# Mutations in a nanobody designed against a phage tail tube protein

Target, phage tail tube protein (TTP): MRDLHNNIHPKRVISPVSVSDNTAQVGQIIDRQGYESLEYIIATGSLADADVTFTVLLEESDDSGMSPASAVDDADLLGTEALAGFQYDDDNKTRKLGYKGNKRYTRLTITPVGNTSAALLCAVAVLGDPANAPTDNPPE

Starting nanobody (VHH): QLQLVESGGGLVQAGGSLRLSCTASGSLLYMGWFRQGPGKEREFVAVIRIDKGKTYYVDSVKGRFTISRDNAKNTLYLQMNSLKSEDTAVYYCAAILEERPGRFYWGKGTRVTVSS

Co-folded model of the target and the binder:
Amino acid sequence: MRDLHNNIHPKRVISPVSVSDNTAQVGQIIDRQGYESLEYIIATGSLADADVTFTVLLEESDDSGMSPASAVDDADLLGTEALAGFQYDDDNKTRKLGYKGNKRYTRLTITPVGNTSAALLCAVAVLGDPANAPTDNPPE
Amino acid sequence: QLQLVESGGGLVQAGGSLRLSCTASGSLLYMGWFRQGPGKEREFVAVIRIDKGKTYYVDSVKGRFTISRDNAKNTLYLQMNSLKSEDTAVYYCAAILEERPGRFYWGKGTRVTVSS
């Protein structure tokens, strides 16, 4: 039986942040080398605006700078970008979005729409199925 | 399946005006406009909340651009006045479905070129 602790490598994607406008929150580029699986996790705190929604976009590329980048085809997602999104009444919740494509680099972006008040959010990526276990601790 | 069809792009001199249109079907929460200039990432321009009519703009276009919607025609407009060379971009119509508010759906874009 494989435990999670030795077989996952979490990476920071979007540091915990308070967003009070509609500025897109662009996550750090994730290098998948050495791992066969990738899952993004989003956590929300208080979402104060009564009208805000948050959209999710996952992009992929073989270029380490993501220039160019392409949106991940729906067929290469586990779950959907729509279900990974959240809105004004999704305080204190989690979301997940998996990647099963074949590009080396990925990038998650969370974009507020209709926001005028503080929204608390963060994201991490969980790399799994490592070529070399146990994975590092602390991971970074 | 949501379909977004933009029109109204073209070449215009600095200081001029253009009006972009976008038709969409479906039960929508938000509609709006994004743009992508040469060598730049796609950026937010304006969005309107369909049921309430509230509008949101990026600072660089406030006072020059007006977003509006004709609900009877299911048509979104972007009136662009006092155009500048930095407004040159491909403009994308975007929408968020009421039932699936977690992603944008995009049109194919319409090119706007502002010459000096």

The site on TTP centers on the strand residues Thr53 to Val56, Thr111 and Val113. Around them lie loop residues, including Asp51, Asp74 and Gly114, and a helix carrying Glu81 and Ala82. Numbering is sequential along each chain and follows no antibody scheme.

All structures and binding changes come from a model's prediction of each variant's interface, not from measurement. Each mutant is made from and compared with the baseline, the best design so far. Mutations are always in the binder, whose three binding loops are CDR1, CDR2 and CDR3.

## p.Lys52Asp and p.Ile96Thr

The mutant carrying p.Lys52Asp in CDR2 and p.Ile96Thr in CDR3 is expected to be a weaker binder than the start. Lys52 forms a salt bridge with target Asp51, whereas the like-charged aspartate finds no stable partner. Ile96 rests against target Thr55 and Val113, but threonine only grazes Thr55. Either loss could explain the result.

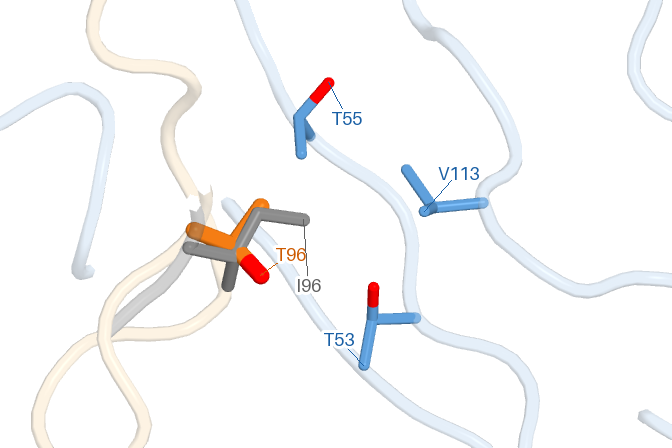
Close-up of p.Ile96Thr, with the old side chain in gray, the new one in orange, and target Thr53, Thr55 and Val113 in blue. Dashes in these pictures mark polar contacts in a single prediction; a bond that most other predictions lack is treated as absent in the text.

## p.Tyr30Phe and p.Gly102Asp

Combining p.Tyr30Phe in CDR1 with p.Gly102Asp in CDR3 is computed to be strongly unfavorable. In the baseline, Tyr30 hydrogen-bonds to the backbone of target Asp51 and lies against Thr53, Val113 and Gly114, while Gly102 pairs backbone to backbone with target Val56. The mutant cannot be placed reliably, perhaps because phenylalanine lacks the hydroxyl or because aspartate crowds the backbone pairing.

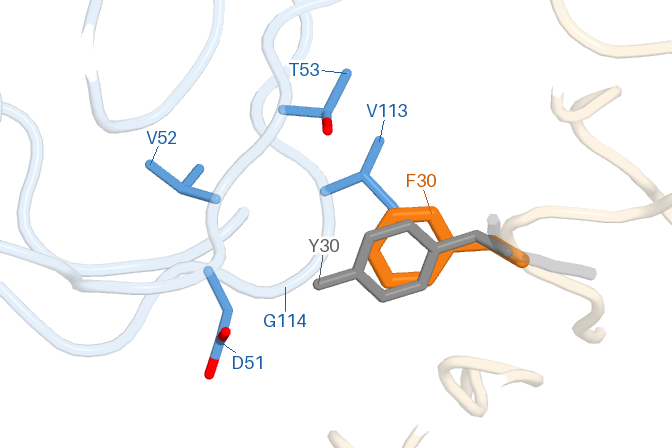
The p.Tyr30Phe mutation beside target Asp51, Thr53, Val113 and Gly114.

## p.Tyr30Arg and p.Ile96Leu

With p.Tyr30Arg and p.Ile96Leu, the nanobody is expected to be a much weaker binder. Both original residues touch target Val113, and a flexible cation and a differently branched side chain may fit that nonpolar surface poorly. The predicted complex is too uncertain to show new contacts.

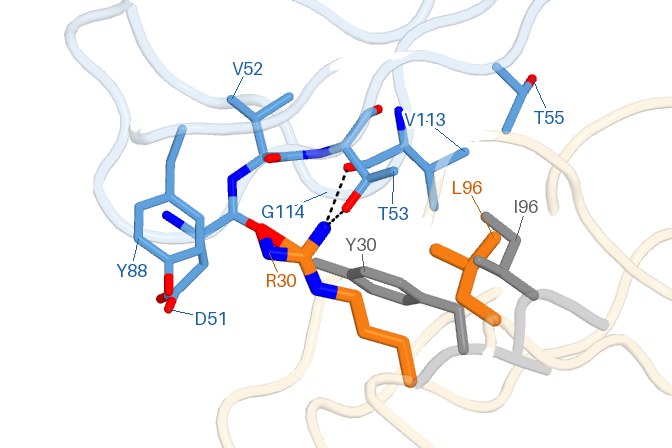
Mutations p.Tyr30Arg and p.Ile96Leu with target Asp51, Thr53, Thr55 and Val113.

## p.Tyr30Leu and p.Arg103Phe

The pair p.Tyr30Leu and p.Arg103Phe is computed to be highly unfavorable, and no dependable binding mode emerges. Leucine cannot supply the tyrosine's hydrogen bond. Arg103, in CDR3, touches target Ala82 and forms a salt bridge with Asp74, which uncharged phenylalanine cannot reproduce.

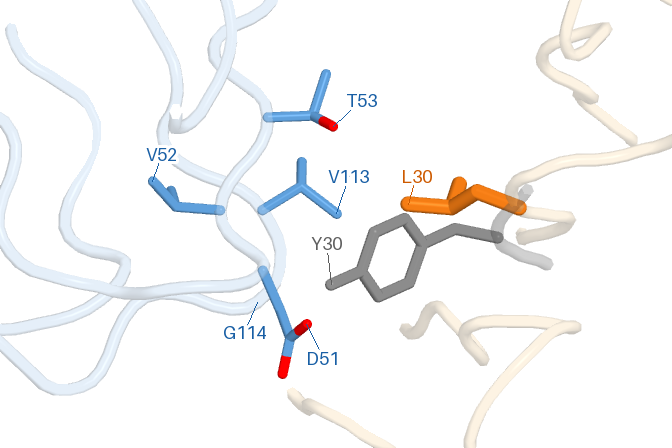
The p.Tyr30Leu mutation near target Asp51, Thr53 and Val113.

## p.Lys54Asn and p.Tyr56Leu

Introducing p.Lys54Asn and p.Tyr56Leu around CDR2 is expected to give a far weaker binder. Lys54 only brushes target Thr116, whereas Tyr56 lies against target Gly114 and Thr116 and hydrogen-bonds to the Gly114 backbone. The tyrosine thus seems the greater loss, although the mutant's placement is too doubtful to confirm this.

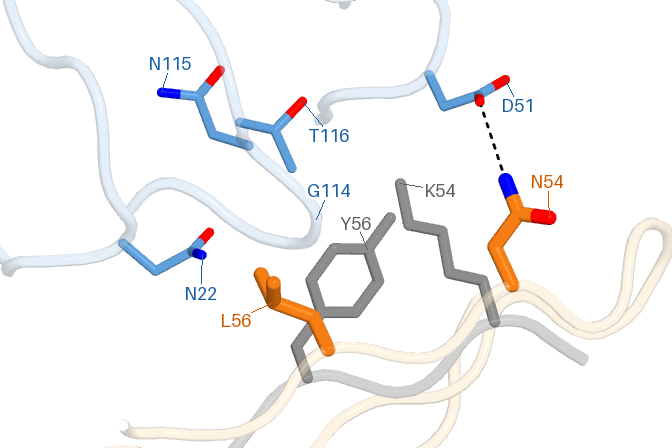
Mutations p.Tyr56Leu and p.Lys54Asn with target Gly114, Asn115 and Thr116.

## p.Arg100Gly and p.Gly102Asp

Together, p.Arg100Gly and p.Gly102Asp are computed to be strongly unfavorable, leaving the binder's position unresolved. Arg100 makes only glancing contact with target Ala82. Glycine there may loosen CDR3, while aspartate at 102 may obstruct the backbone pairing and bring negative charge toward target Glu81.

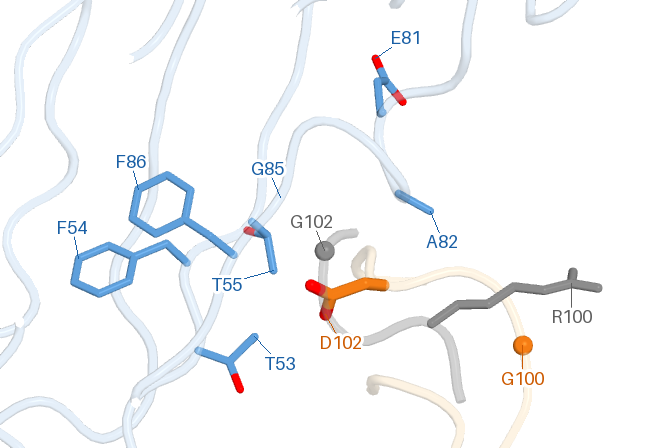
Mutations p.Gly102Asp and p.Arg100Gly with target Thr55, Glu81 and Ala82.

## p.Ile96Val and p.Arg103Lys

The mutant carrying p.Ile96Val and p.Arg103Lys is expected to be a stronger binder and becomes the baseline. Val96 keeps contact with target Val113 but gives up Thr55. Lys103 retains the arginine's contacts with target Asp74 and Ala82 and adds a salt bridge to Glu81. Binder framework residue Phe34 also gains contact with target Thr111. Engaging both carboxylates plausibly helps, but neither mutation is tested alone.

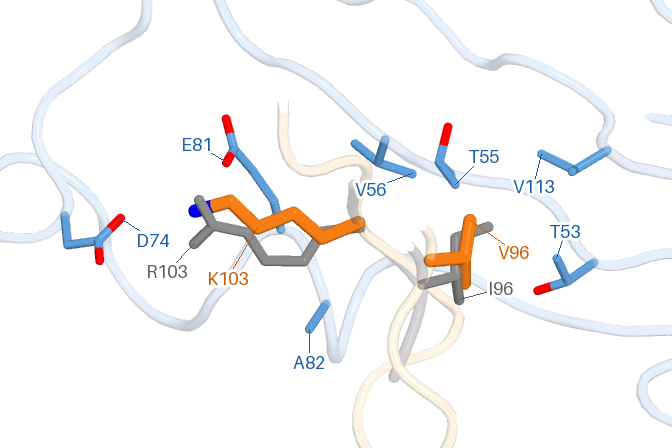
Mutations p.Arg103Lys and p.Ile96Val with target Asp74, Glu81, Ala82 and Val113.

## p.Tyr56His and p.Arg100Ser

Combining p.Tyr56His with p.Arg100Ser is computed to be roughly neutral, and the baseline stays. His56 still touches target Gly114 but loses the hydrogen bond and the Thr116 contact. Ser100 only skims target Ala82, against which Arg100 sits in this baseline. Binder Val47 also leaves target Val113, and binder Arg49 loses its hydrogen bond to the backbone of target Asp51. This tolerance suggests that a ring at 56 matters more than the hydroxyl.

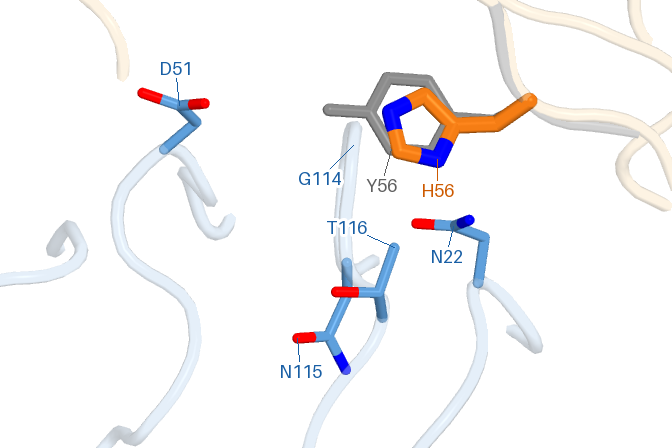
The p.Tyr56His mutation beside target Gly114, Asn115 and Thr116.

## p.Tyr30Ile and p.Pro101Ser

With p.Tyr30Ile and p.Pro101Ser, a much weaker binder is expected, and the model offers no trustworthy complex. Isoleucine removes the ring and hydroxyl that Tyr30 presents to the target. Pro101 hydrogen-bonds through its backbone to target Thr53, and serine may make that part of the loop too flexible.

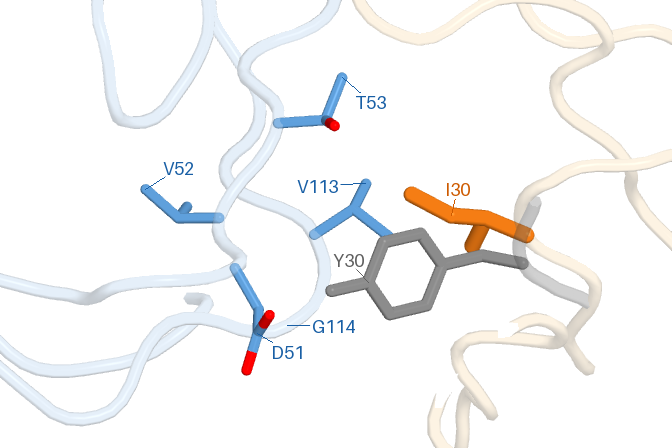
The p.Tyr30Ile mutation near target Asp51, Thr53 and Val113.

## p.Glu98Tyr and p.Phe104Met

The CDR3 pair p.Glu98Tyr and p.Phe104Met is computed to be favorable, and both mutations join the baseline. Position 98 has no persistent target contact before or after. Met104 keeps the phenylalanine's contacts with target Thr55 and Thr111 but not Val113. Binder Pro101 gains contact with target Gln87, while binder Arg49 loses its hydrogen bond to target Asp51. These contacts do not clearly explain the gain, though removing a negative charge may suit this acidic site.

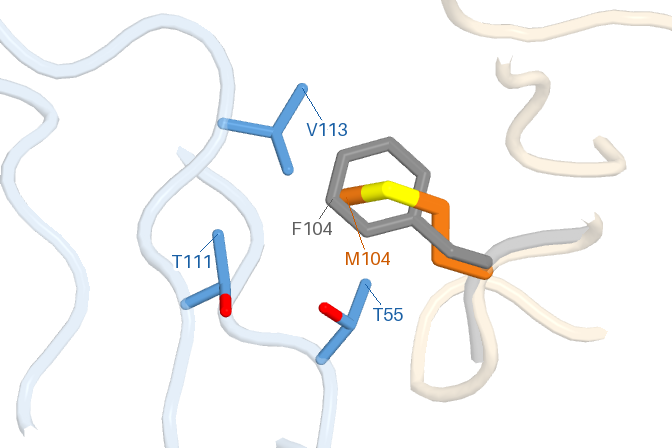
The p.Phe104Met mutation with target Thr55, Thr111 and Val113.

## p.Gly102Gln and p.Met104Leu

Adding p.Gly102Gln and p.Met104Leu is computed to be unfavorable. Gln102 lies against target Ala82, Gly85 and Phe86 but forfeits the backbone bond to Val56. Leu104 reaches target Val113 as well as Thr55 and Thr111, while binder Lys103 loses target Asp74 and Ala82. The added packing apparently fails to repay the lost polar interactions.

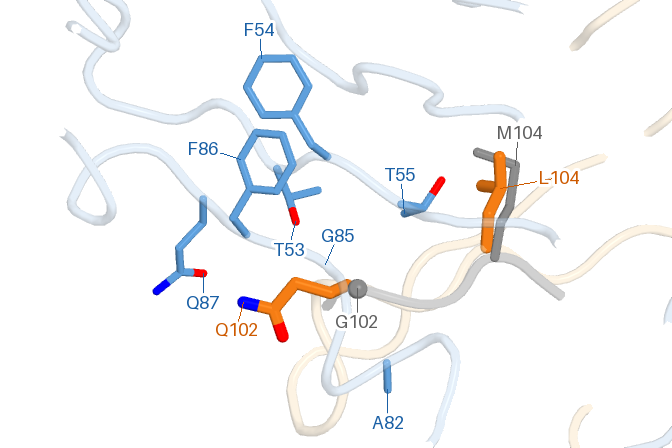
Mutations p.Gly102Gln and p.Met104Leu with target Thr55, Ala82, Gly85 and Phe86.

## p.Tyr30Ile and p.Gly102Trp

The mutant with p.Tyr30Ile and p.Gly102Trp is expected to be a far weaker binder. Isoleucine cannot form the tyrosine's bond to target Asp51, and tryptophan probably has no room where glycine meets target Val56. Both explanations are tentative, since the mutant has no well-defined position on TTP.

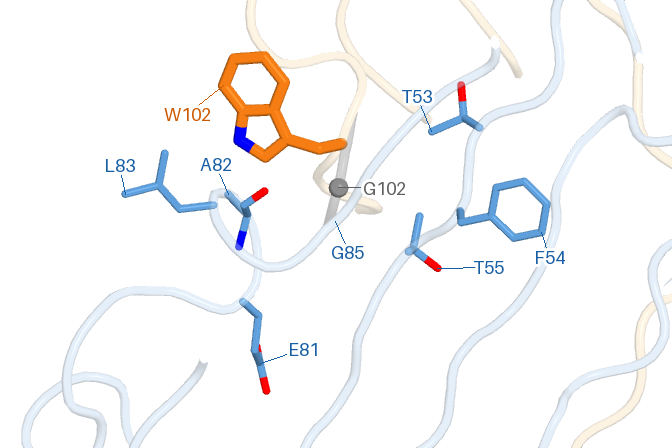
The p.Gly102Trp mutation among target Phe54, Thr55, Glu81 and Ala82.

## p.Tyr30Leu and p.Lys103His

Together, p.Tyr30Leu and p.Lys103His are computed to be highly unfavorable, with no reliable binding geometry. Besides the loss of the tyrosine, the shorter and mostly neutral histidine is unlikely to maintain the lysine's salt bridges to target Asp74 and Glu81.

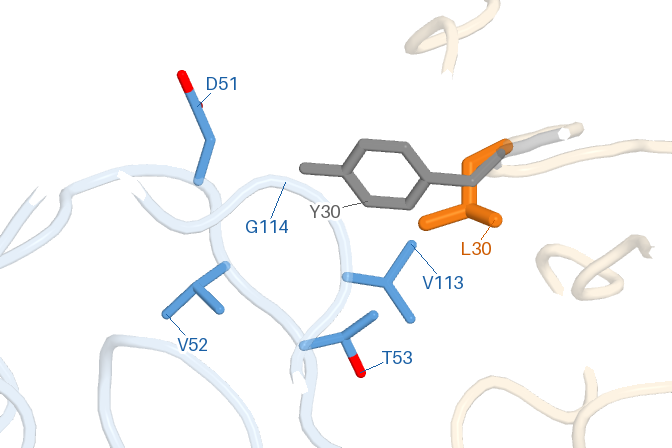
The p.Tyr30Leu variant laid onto the earlier design's pose, with target Asp51, Thr53 and Val113.

## p.Tyr56Ile and p.Gly102Ala

Introducing p.Tyr56Ile and p.Gly102Ala is expected to yield a much weaker binder. Ile56 preserves contact with target Gly114 and Thr116 but not the hydrogen bond. Ala102 exchanges the backbone bond to target Val56 for faint contacts nearby. New salt bridges from binder Lys54 to target Asp49 and Asp51 appear insufficient to compensate.

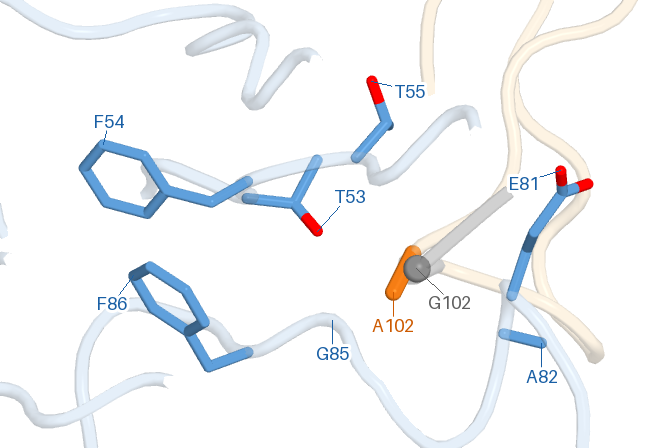
The p.Gly102Ala mutation beside target Thr53, Phe54, Thr55 and Ala82.

## p.Lys52Asp and p.Gly102Ala

The pair p.Lys52Asp and p.Gly102Ala is computed to be strongly unfavorable. Position 52 loses its salt bridge to target Asp51, and Ala102 settles against target Ala82 and Gly85 without bonding to Val56. That bond disappears in both alanine mutants, suggesting that even a methyl group disturbs it.

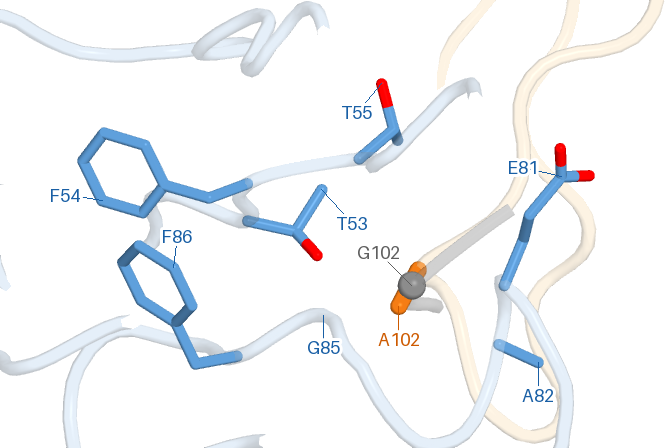
The p.Gly102Ala mutation with target Thr55, Ala82 and Gly85.

## p.Arg49Lys and p.Gly102Glu

With p.Arg49Lys in CDR2 and p.Gly102Glu, the nanobody is expected to be a far weaker binder, and its placement becomes uncertain. Arg49 rests against target Asp51 in a salt bridge. Lysine preserves the charge, so glutamate at the backbone pairing is the likelier cause.

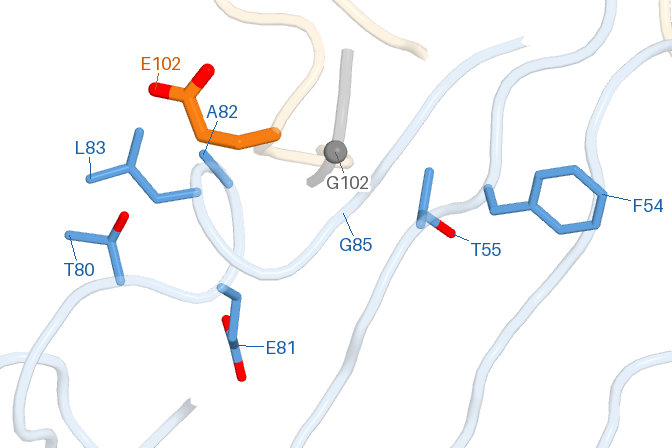
The p.Gly102Glu variant laid onto the earlier design's pose, with target Thr55, Glu81 and Ala82.

## p.Arg49Asn and p.Leu97Asp

Combining p.Arg49Asn with p.Leu97Asp is computed to make little difference, and neither is retained. Asn49 loses the salt bridge and only grazes target Asp51, while CDR3 position 97 has no lasting target contact in either form. Binder Lys52 now also nestles against Asp51, which may offset the loss.

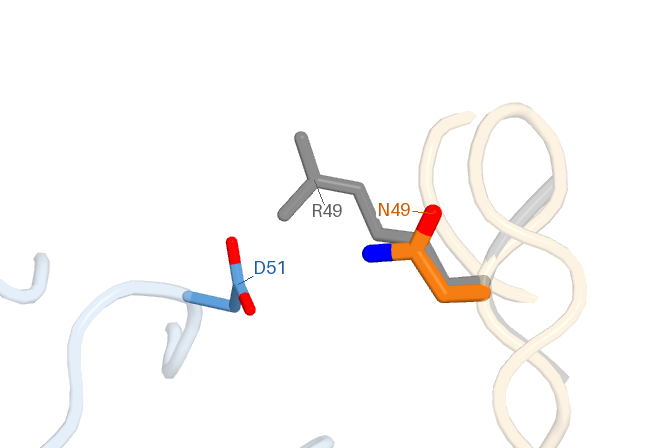
The p.Arg49Asn mutation beside target Asp51.

## Final design: p.Ile96Val, p.Glu98Tyr, p.Arg103Lys and p.Phe104Met

The best design differs from the start only in CDR3. It is expected to be a much stronger binder, and its interface is predicted with confidence.

Final sequence: QLQLVESGGGLVQAGGSLRLSCTASGSLLYMGWFRQGPGKEREFVAVIRIDKGKTYYVDSVKGRFTISRDNAKNTLYLQMNSLKSEDTAVYYCAAVLYERPGKMYWGKGTRVTVSS

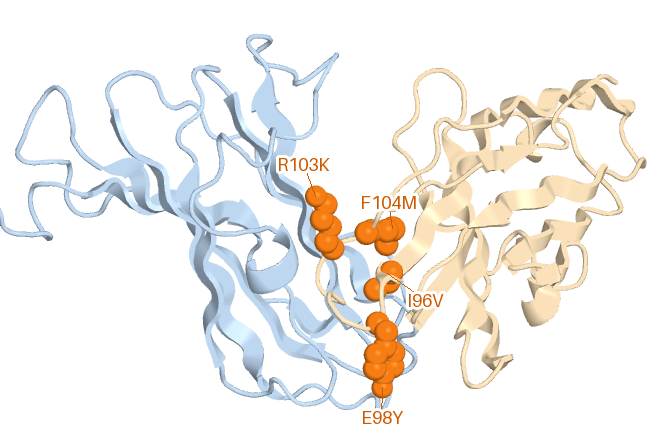
The whole final complex, with the target in pale blue, the binder in pale orange and side chains that differ from the start as orange spheres.

## What the predictions favor against TTP

Because mutations always come in pairs, preferences at single positions are inferences. The predictions most consistently favor binder Tyr30, whose ring and hydroxyl engage target Val113 and Asp51, and binder Gly102, whose backbone pairs with target Val56. Every mutant replacing either is computed to be unfavorable.

At the acidic edges of the site, the predictions favor binder Lys52 facing target Asp51 and binder Lys103 facing target Asp74 and Glu81, whereas binder Arg49 appears replaceable. Over target Thr55, Thr111 and Val113, they favor nonpolar side chains such as Val96 and Met104. Binder position 56 appears to suit a ring, either tyrosine or histidine. The changes to avoid are replacing Tyr30, adding a side chain at 102, placing an acid at 52, removing the positive charge at 103 and making 56 aliphatic.